# Mutating a helical minibinder against an HNH nuclease domain-containing protein

The target is an HNH nuclease domain-containing protein from Micrococcaceae, or possibly one domain of it. All structures and outcomes here are computed predictions, untested by experiment.

Target sequence: MTPAPEDRFWSKVIKGPRPDDCWLWGAAVSDDGYGRFTLNADGRTQAVRPHRFAFHLVHGVPMESFGALMHRCDVPICVRVTAGTDTHLDPGTNRENMADRLVKGRDANGSMFRWRGFSRALFADRSRLLRDEVRVHGWDREERIRALISGADPEAPTLF

Starting design: SKEAKKIREEQALELLQLAVDVQIIMNRLKKILKELKEKGLDKELQKEIKESLKILYKIKKEIFKIIDMLYKINAIEEALEQ

This is the structural model for those sequences.
């Protein structure tokens, strides 16, 4: 018996202990610093973004039916999608994406502009370091995890 | 060379770990500063902590500049090999 894809997916997610903490992807991280989750159906293999798959699962919508998702937390491997205001991922419409960019001073790919002062390799290495930390230690070393994440704090300098 | 590229990648990861350690120290100082402010205590120490946080932030930024330089050197070497 092969576990259902949703059970396999959530088994790879390490949720933070506090009410507003990120839910971090603990498996494969691609060269662009985002996660990778593999679906296998009818002998075909498909790779999807974990945060997009989480949105699909929580809201019950096909992944083709929604556009880019924006991370409120600025943590690329966060998959915290909820139906409430405590979600870390917002679906984009053209109007909502434009308004958010004007407020935050970002263009169409907000994550890329927050990190554009640094190379893509550095962006990916941060994601891999965070993934390695939570895979091995969970949230046991909270100070280190919060230091890796602290670039999302508006009052703190980013690591990048 | 391939060996030199690998060494610079290892150095960049070591520097990233150092930047994380600096951030941990900054976070501990921010917590102390918050407690001092809430209790209305030791205004001179509060000023010293704020100044130290500014210095630590600059150190962290310089670490990331060095990391970026290491990656740029690797990118230039790859381009010249083609």
């Amino acid at each position: 018996m092969t576990p259902a894809p949703e059970d396999r997916f959530w088994s790879k997610v390490i949720k933070g202990p506090r009410p507003d903490d990120c839910w971090l992807w603990g498996a494969a991280v691609s060269d662009d610093g985002y996660g990778r989750f593999t679906l296998n159906a009818d002998g075909r293999t498909q790779a999807v973004r974990p945060h997009r798959f989480a949105f699909h699962l929580v809201h019950g919508v096909p992944m083709e039916s929604f556009g880019a998702l924006m991370h409120r937390c600025d943590v690329p491997i966060c998959v915290r999608v909820t139906a409430g205001t405590d979600t870390h991922l917002d679906p984009g419409t053209n109007r909502e994406n434009m308004a958010d960019r004007l407020v935050k001073g970002r263009d169409a790919n907000g994550s890329m502009f927050r990190w554009r002062g640094f190379s893509r390799a550095l962006f990916a290495d941060r994601s891999r370091l965070l993934r390695d930390e939570v895979r091995v230690h969970g949230w046991d070393r909270e100070e280190r995890i919060r230091a890796l994440i602290s670039g999302a704090d508006p009052e703190a300098p980013t690591l990048f | 060379s391939k060996e030199a590229k690998k060494i610079r990648e290892e150095q960049a990861l070591e520097l990233l770990q150092l930047a994380v350690d600096v951030q941990i120290i900054m976070n501990r100082l921010k917590k102390i500063l918050k407690e001092l402010k809430e209790k209305g205590l030791d205004k001179e120490l509060q000023k010293e902590i704020k100044e130290s946080l500014k210095i630590l932030y600059k150190i962290k930024k310089e670490i990331f500049k060095i990391i970026d330089m290491l990656y740029k050197i690797n990118a230039i070497e790859e381009a010249l090999e083609q």

The 82-residue binder lays two helices against the target. Helix 1 presents Leu16, Val20 and Ile24 to a surface that includes target Leu122, Leu129, Arg144 and Leu148, while binder Asp21 and Arg28 form salt bridges with target Arg144 and Glu143, respectively. Helix 2 gathers Phe64, Ile67 and Tyr71 around target Leu122.

Every mutation is in the binder, and each design is compared with its parent, the best design so far.

## 1. p.Val20Trp and p.Asp68Tyr

Val20 rests against target Arg144 and Leu148, and Asp68 hydrogen-bonds to the backbone of target Ser119. The short version for this pair: likely far worse binding. No reliable pose emerges. Tryptophan may be too large for the valine's space, though its effect cannot be separated from the tyrosine's.

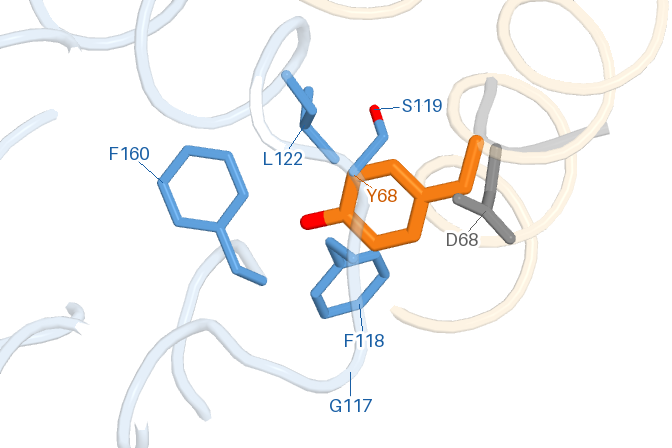
Close-up of p.Asp68Tyr laid onto the parent's pose, with the old side chain gray, the new one orange, and target residues including Phe118 and Ser119 blue. Throughout, dashed lines are the polar contacts of just the one model drawn; the text goes by what most predictions agree on, which may be fewer bonds.

## 2. p.Val20Ala and p.Gln23Met

Val20 contacts target Arg144 and Leu148, while Gln23 leans on target Ala147. Incorporating these mutations is predicted to reduce affinity sharply. The binder cannot be placed with confidence. Alanine may leave a hydrophobic gap, and methionine gives up a potentially useful polar group.

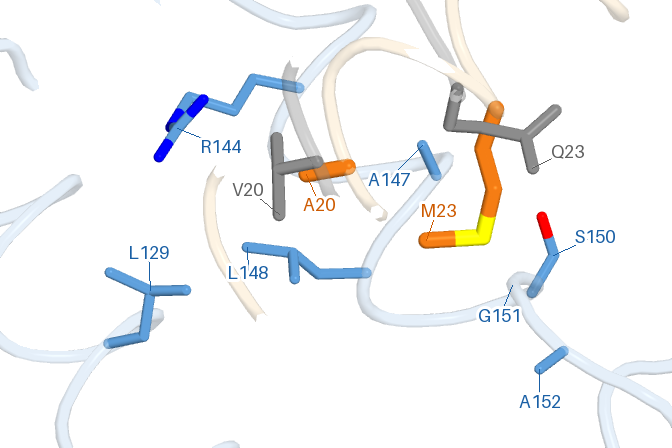
The p.Val20Ala and p.Gln23Met sites with target Arg144, Ala147 and Leu148.

## 3. p.Leu13Lys and p.Asp68Ile

Leu13 has no lasting target contact, and Asp68 bonds to the backbone of target Ser119. Adding these mutations should leave predicted binding about the same, so the parent stays. Lys13 grazes target Asp125, and Ile68 finds no partner, suggesting that the aspartate's hydrogen bond is dispensable.

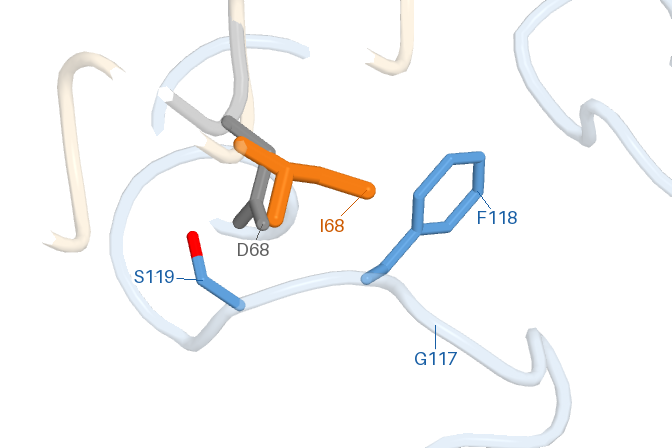
The p.Asp68Ile site with target Gly117, Phe118 and Ser119.

## 4. p.Leu16Trp and p.Ile24Asn

Leu16 nestles among target Leu122, Asp125 and Leu129, and Ile24 lies along target Glu143 and Arg144. In short, binding is expected to be far worse. There is no dependable pose to inspect. Crowding by tryptophan or the loss of isoleucine's nonpolar surface could be responsible.

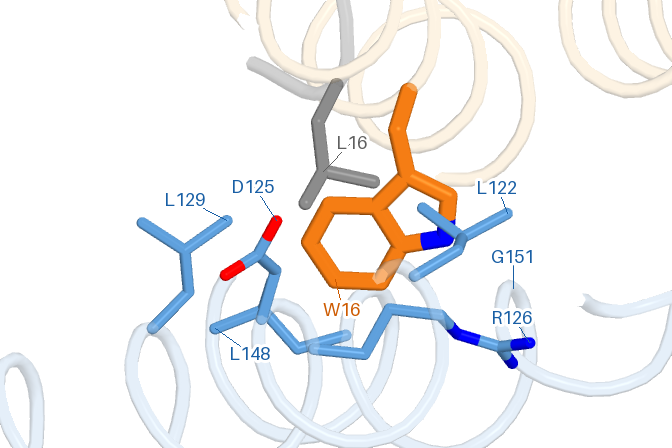
The p.Leu16Trp site with target Leu122, Asp125, Arg126 and Leu129.

## 5. p.Lys30Met and p.Lys60Asn

Lys30 brushes target Ala156 and Pro157, while Lys60 makes no consistent contact. Incorporating both is predicted to boost affinity, and this design becomes the parent. Met30 only skims target Asp153 and Asn60 stays unengaged, so contacts do not explain the gain. Shedding positive charge near an arginine-rich surface may help.

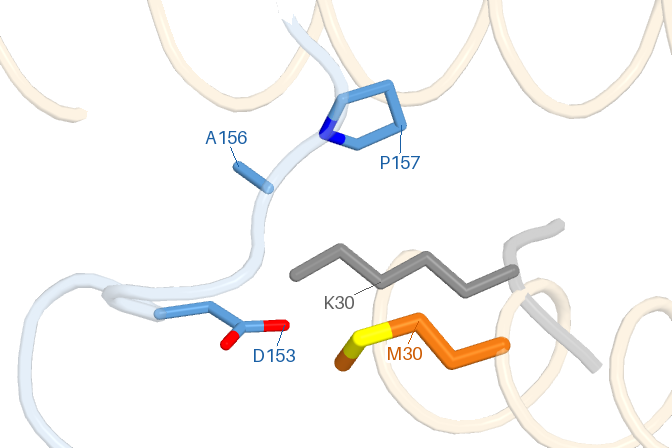
The p.Lys30Met site with target Asp153, Ala156 and Pro157.

## 6. p.Gln17Asn and p.Leu18Lys

Gln17 sits against target Leu129, and Leu18 has no regular target partner. Adding this pair should make modelled binding tighter, and both mutations carry forward. Asn17 hydrogen-bonds to target Arg144, which loses its salt bridge to binder Asp21. Lys18 remains free, and binder Gln23 gains contact with target Ser150. The shorter amide may be better placed to meet the arginine, although neither mutation is tested alone.

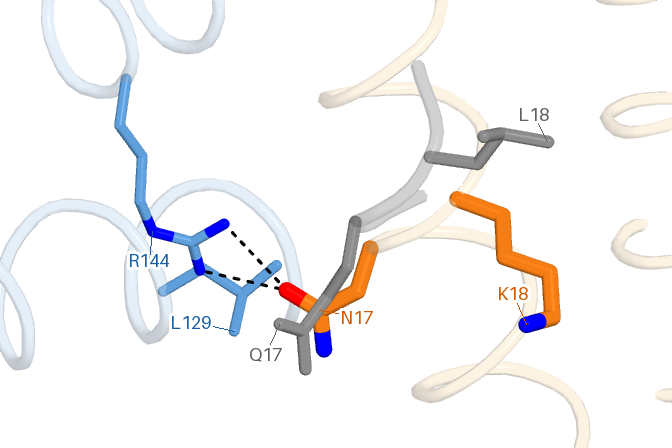
The p.Gln17Asn and p.Leu18Lys sites with target Leu129 and Arg144.

## 7. p.Ile24His and p.Asn27Val

Ile24 lies against target Glu143 and Arg144, while Asn27 lightly touches target Arg146, Ala147 and Ser150. The short version: predicted binding is much worse. No convincing pose forms. Histidine may fit poorly where isoleucine covers the carbon stems of charged side chains, and valine, a weak helix former, could also contribute.

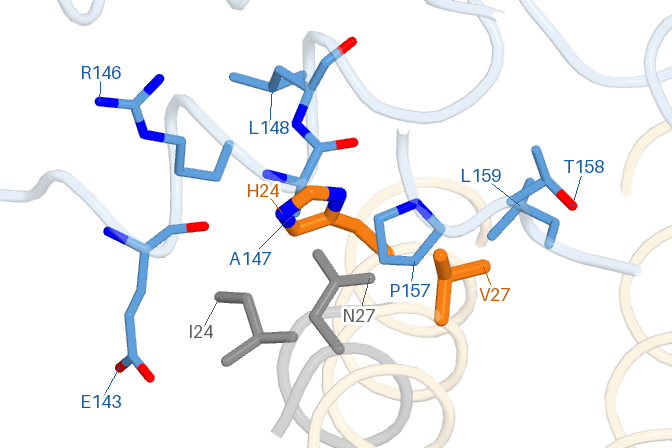
Overlay of p.Ile24His and p.Asn27Val on the parent's pose, with target Glu143, Arg146 and Ala147.

## 8. p.Tyr57Ile and p.Tyr71Leu

Tyr57 grazes target Phe113. Tyr71 covers target Ala121 and Leu122 and hydrogen-bonds to target Asp125. Incorporating these mutations is expected to reduce affinity. Ile57 meets target Pro157, but Leu71 keeps only faint contacts, and binder Gln23 leaves target Ser150. Losing tyrosine's combined packing and hydrogen bond is a plausible cause.

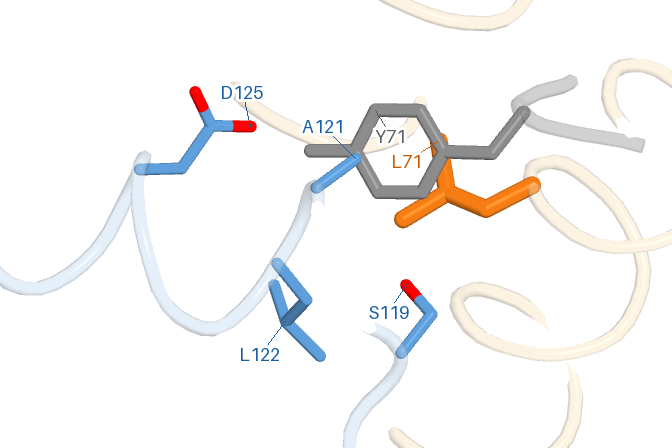
The p.Tyr71Leu site with target Ala121, Leu122 and Asp125.

## 9. p.Ala19Glu and p.Tyr71Arg

Ala19 just reaches target Leu159, and Tyr71 engages target Ala121, Leu122 and Asp125. Adding these charges should make predicted binding weaker. Yet Glu19 forms a salt bridge with target Arg126, Arg71 forms one with target Asp125, and binder Val20 gains contact with target Arg144. The ion pairs may not repay the cost of desolvation and lost ring packing.

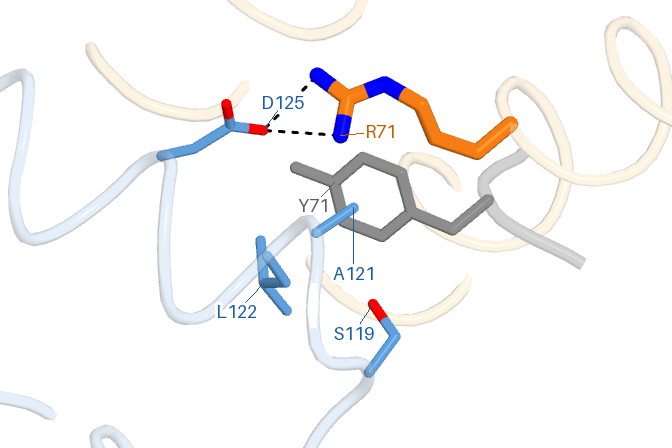
The p.Tyr71Arg site with target Ala121, Leu122 and Asp125.

## 10. p.Met30Lys and p.Tyr71Glu

In this parent, Met30 skims target Pro157 and Thr158, while Tyr71 spans target Ala121, Leu122 and Asp125. The prediction in brief: worse binding. The pose shifts, with Lys30 against target Ala156 and Glu71 hydrogen-bonded to target Ser119 and the Leu122 backbone. Glutamate may be repelled by target Asp125, and the restored lysine may undo an earlier gain.

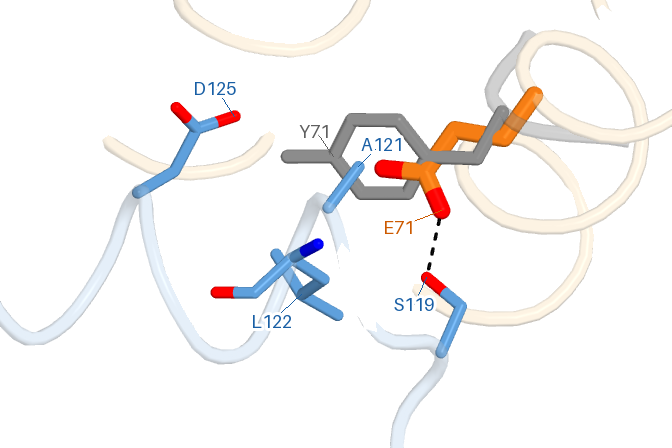
The p.Tyr71Glu site with target Ser119, Leu122 and Asp125.

## 11. p.Asn17Asp and p.Ala19Gly

Asn17 hydrogen-bonds to target Arg144, and Ala19 brushes target Leu159. Incorporating this pair lowers the computed affinity. Asp17 makes a salt bridge with the same arginine, Gly19 has no stable contact, and binder Gln23 trades target Ser150 for Gly151. Glycine may loosen helix 1, or the charge may serve less well than the neutral amide.

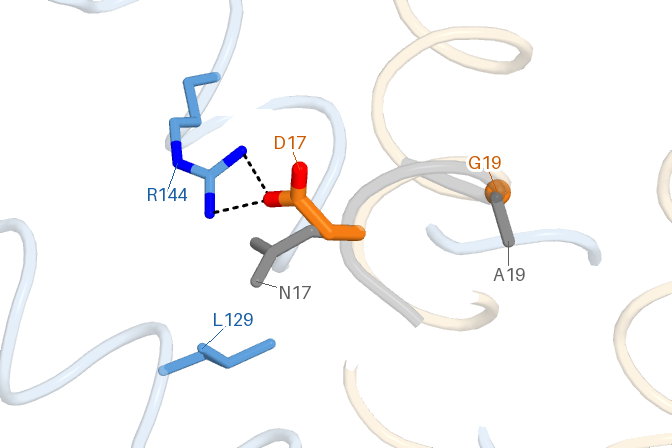
The p.Asn17Asp and p.Ala19Gly sites with target Leu129 and Arg144.

## 12. p.Gln23Phe and p.Phe64Leu

Gln23 contacts target Ala147, Ser150 and Leu159, also bonding to that leucine's backbone. Phe64 rests on target Phe118, Leu122 and Leu159. Adding these mutations should make modelled binding far weaker. The pose becomes uncertain. Phenylalanine cannot replace glutamine's hydrogen bond, and leucine may underfill the hydrophobic patch; either could matter.

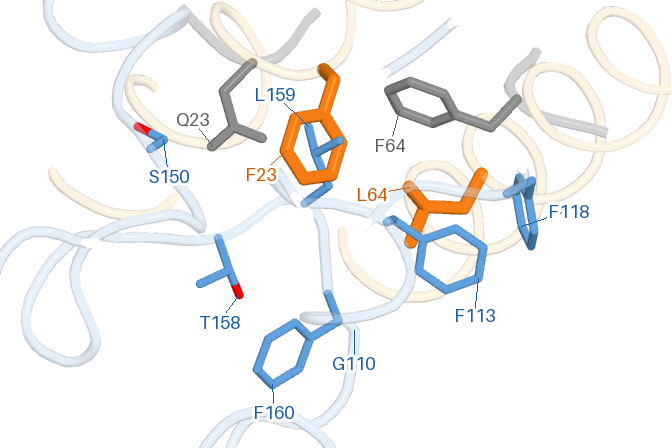
Overlay of p.Gln23Phe and p.Phe64Leu on the parent's pose, with target Phe118, Ser150 and Leu159.

## 13. p.Tyr57Phe and p.Tyr71Arg

Tyr57 lightly touches target Phe113, and Tyr71 meets target Ala121, Leu122 and Asp125. The short version: worse binding is expected. Phe57 reaches target Phe160, while Arg71 contacts target Ala121 and pairs with Asp125 but misses Leu122. Both designs carrying this arginine fall behind, suggesting that a salt bridge cannot replace the ring.

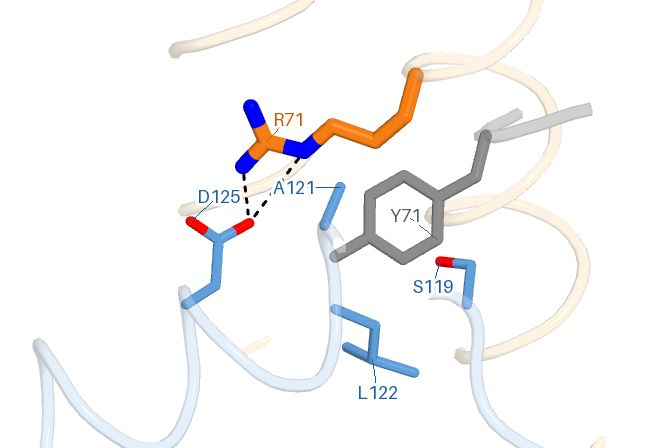
The p.Tyr71Arg site with target Ser119, Ala121, Leu122 and Asp125.

## 14. p.Lys61Leu and p.Tyr71Ile

Lys61 has no persistent contact, while Tyr71 lies over target Ala121 and Leu122 and bonds to Asp125. Incorporating both is predicted to reduce affinity greatly. The pose moves, and Leu61 stays unengaged. Ile71 keeps both packing partners but loses the hydrogen bond, so nonpolar contact alone seems insufficient here.

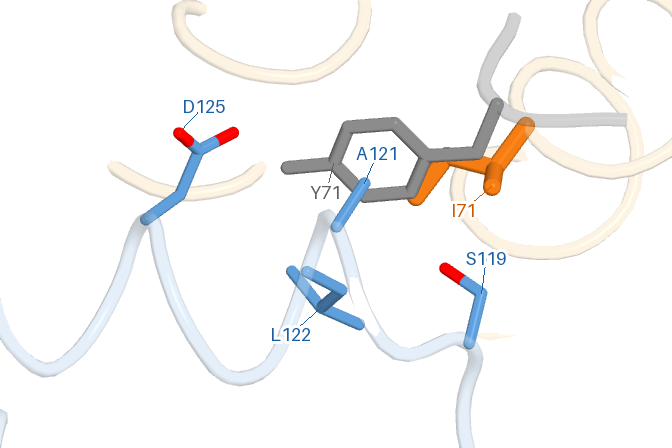
The p.Tyr71Ile site with target Ala121, Leu122 and Asp125.

## 15. p.Tyr57Ile and p.Lys61Leu

Tyr57 skims target Phe113, and Lys61 lacks a steady partner. Adding this pair should make little difference to predicted binding, and the parent is retained. Ile57 settles on target Phe160 and Leu61 on target Trp115, with no evident benefit. Their tolerance together points to the replacement of binder Tyr71 as the likely problem in designs 8 and 14.

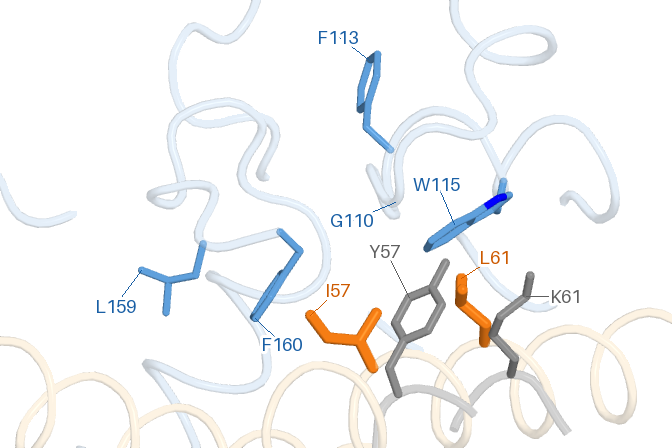
The p.Tyr57Ile and p.Lys61Leu sites with target Phe113, Trp115 and Phe160.

## 16. p.Gln23Glu and p.Arg28Gln

Gln23 touches target Ala147, Ser150 and Leu159, bonding to the Leu159 backbone, and Arg28 forms a salt bridge with target Glu143. The prediction in short: better binding, making this the new parent.

In a shifted pose, Glu23 forms salt bridges with target Arg114 and Arg126 and lies against target Gly151 and Ala152. Gln28 holds target Glu143 through a hydrogen bond. Binder Met26 now meets target Ala152, and binder Asn27 bonds to the backbone of target Gly151. A carboxylate matched to two arginines plausibly helps, though the gain belongs to the pair.

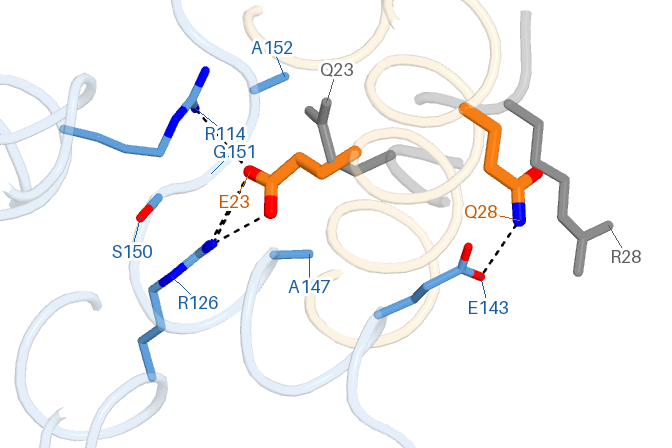
The p.Gln23Glu and p.Arg28Gln sites with target Arg114, Arg126 and Glu143.

## 17. p.Asn27Tyr and p.Phe64Leu

Asn27 bonds to the backbone of target Gly151, and Phe64 sits on target Phe118 and Leu122. Incorporating these mutations is expected to cut affinity steeply. Tyr27 lies against target Glu143 and Arg146 without the backbone bond, while Leu64 keeps the same partners. Binder Leu16, Asn17 and Met30 lose target Arg126, Leu129 and Ala156, respectively. Tyrosine may unseat helix 1, but leucine, also present in design 12, remains suspect.

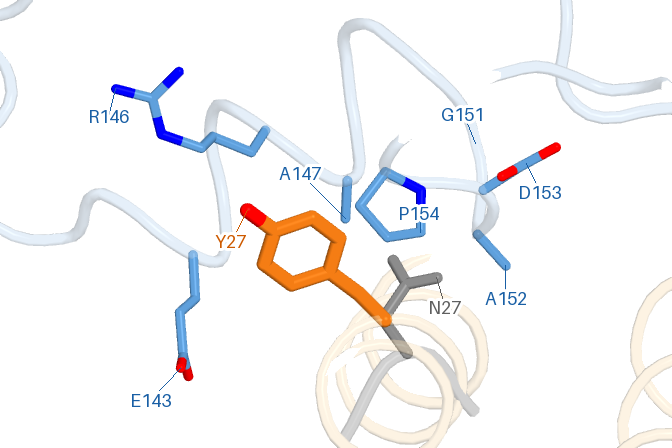
The p.Asn27Tyr site with target Glu143, Arg146 and Gly151.

## 18. p.Asn17Thr and p.Gln28Lys

Asn17 touches target Leu129 and hydrogen-bonds to target Arg144, while Gln28 bonds to target Glu143. Adding this pair should make computed binding weaker. Lys28 forms a salt bridge with that glutamate, but Thr17 only grazes the leucine. Binder Leu13 and Met30 gain contacts, while binder Ile67 and Asp68 lose theirs. The missing bond to target Arg144 may be part of the cost.

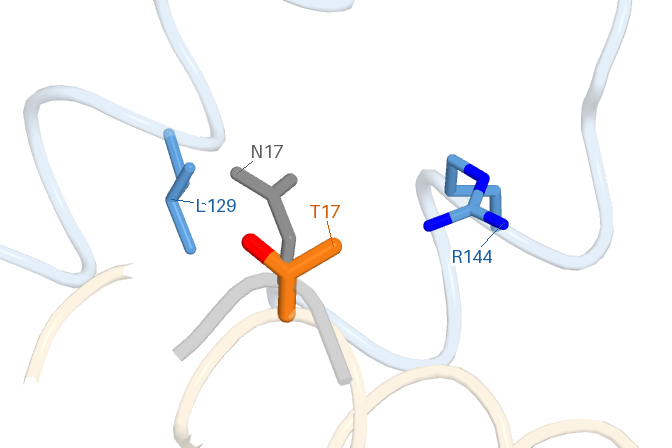
The p.Asn17Thr site with target Leu129 and Arg144.

## The final design

Design 16 is the best overall and is predicted to bind far better than the start, with a confidently modelled interface. It carries p.Gln17Asn, p.Leu18Lys, p.Gln23Glu, p.Arg28Gln, p.Lys30Met and p.Lys60Asn.

Final sequence: SKEAKKIREEQALELLNKAVDVEIIMNQLMKILKELKEKGLDKELQKEIKESLKILYKINKEIFKIIDMLYKINAIEEALEQ

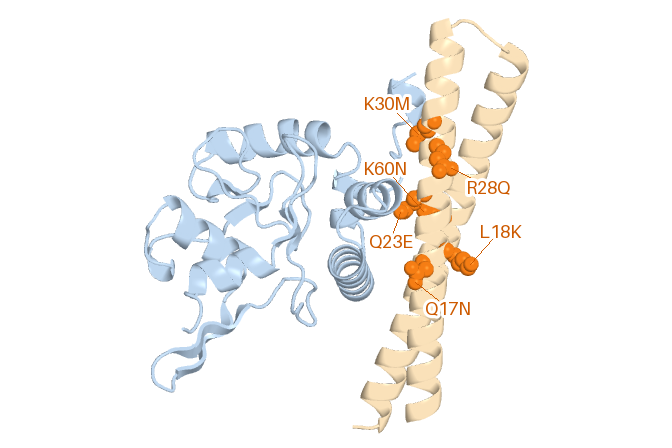
The final complex, with the target pale blue, the binder pale orange and side chains that differ from the start as orange spheres.

## What this target wants from a binder

Because the mutations come in pairs, preferences at single positions are inferences. The predictions favor a closely fitted hydrophobic center: binder Leu16, Val20 and Ile24 against the target's leucines and the stems of its charged residues, with binder Phe64 and Ile67 around target Leu122. Binder position 71 has the best-supported preference, for tyrosine, whose ring packs while its hydroxyl bonds to target Asp125.

Around that center, the predictions favor an acid at binder position 23, facing target Arg114 and Arg126. Neutral amides suit positions 17, 27 and 28, bonding respectively to target Arg144, the Gly151 backbone and Glu143. Methionine appears preferable to lysine at position 30, while positions 13, 57, 61 and 68 tolerate some change.

The predictions disfavor designs that put bulky aromatics at binder positions 16, 20, 23 or 27, shrink Val20 or Phe64, make position 24 polar, or replace Tyr71. Several designs gain a salt bridge and still lose predicted affinity, so new charge pairs look most useful when the central packing stays intact.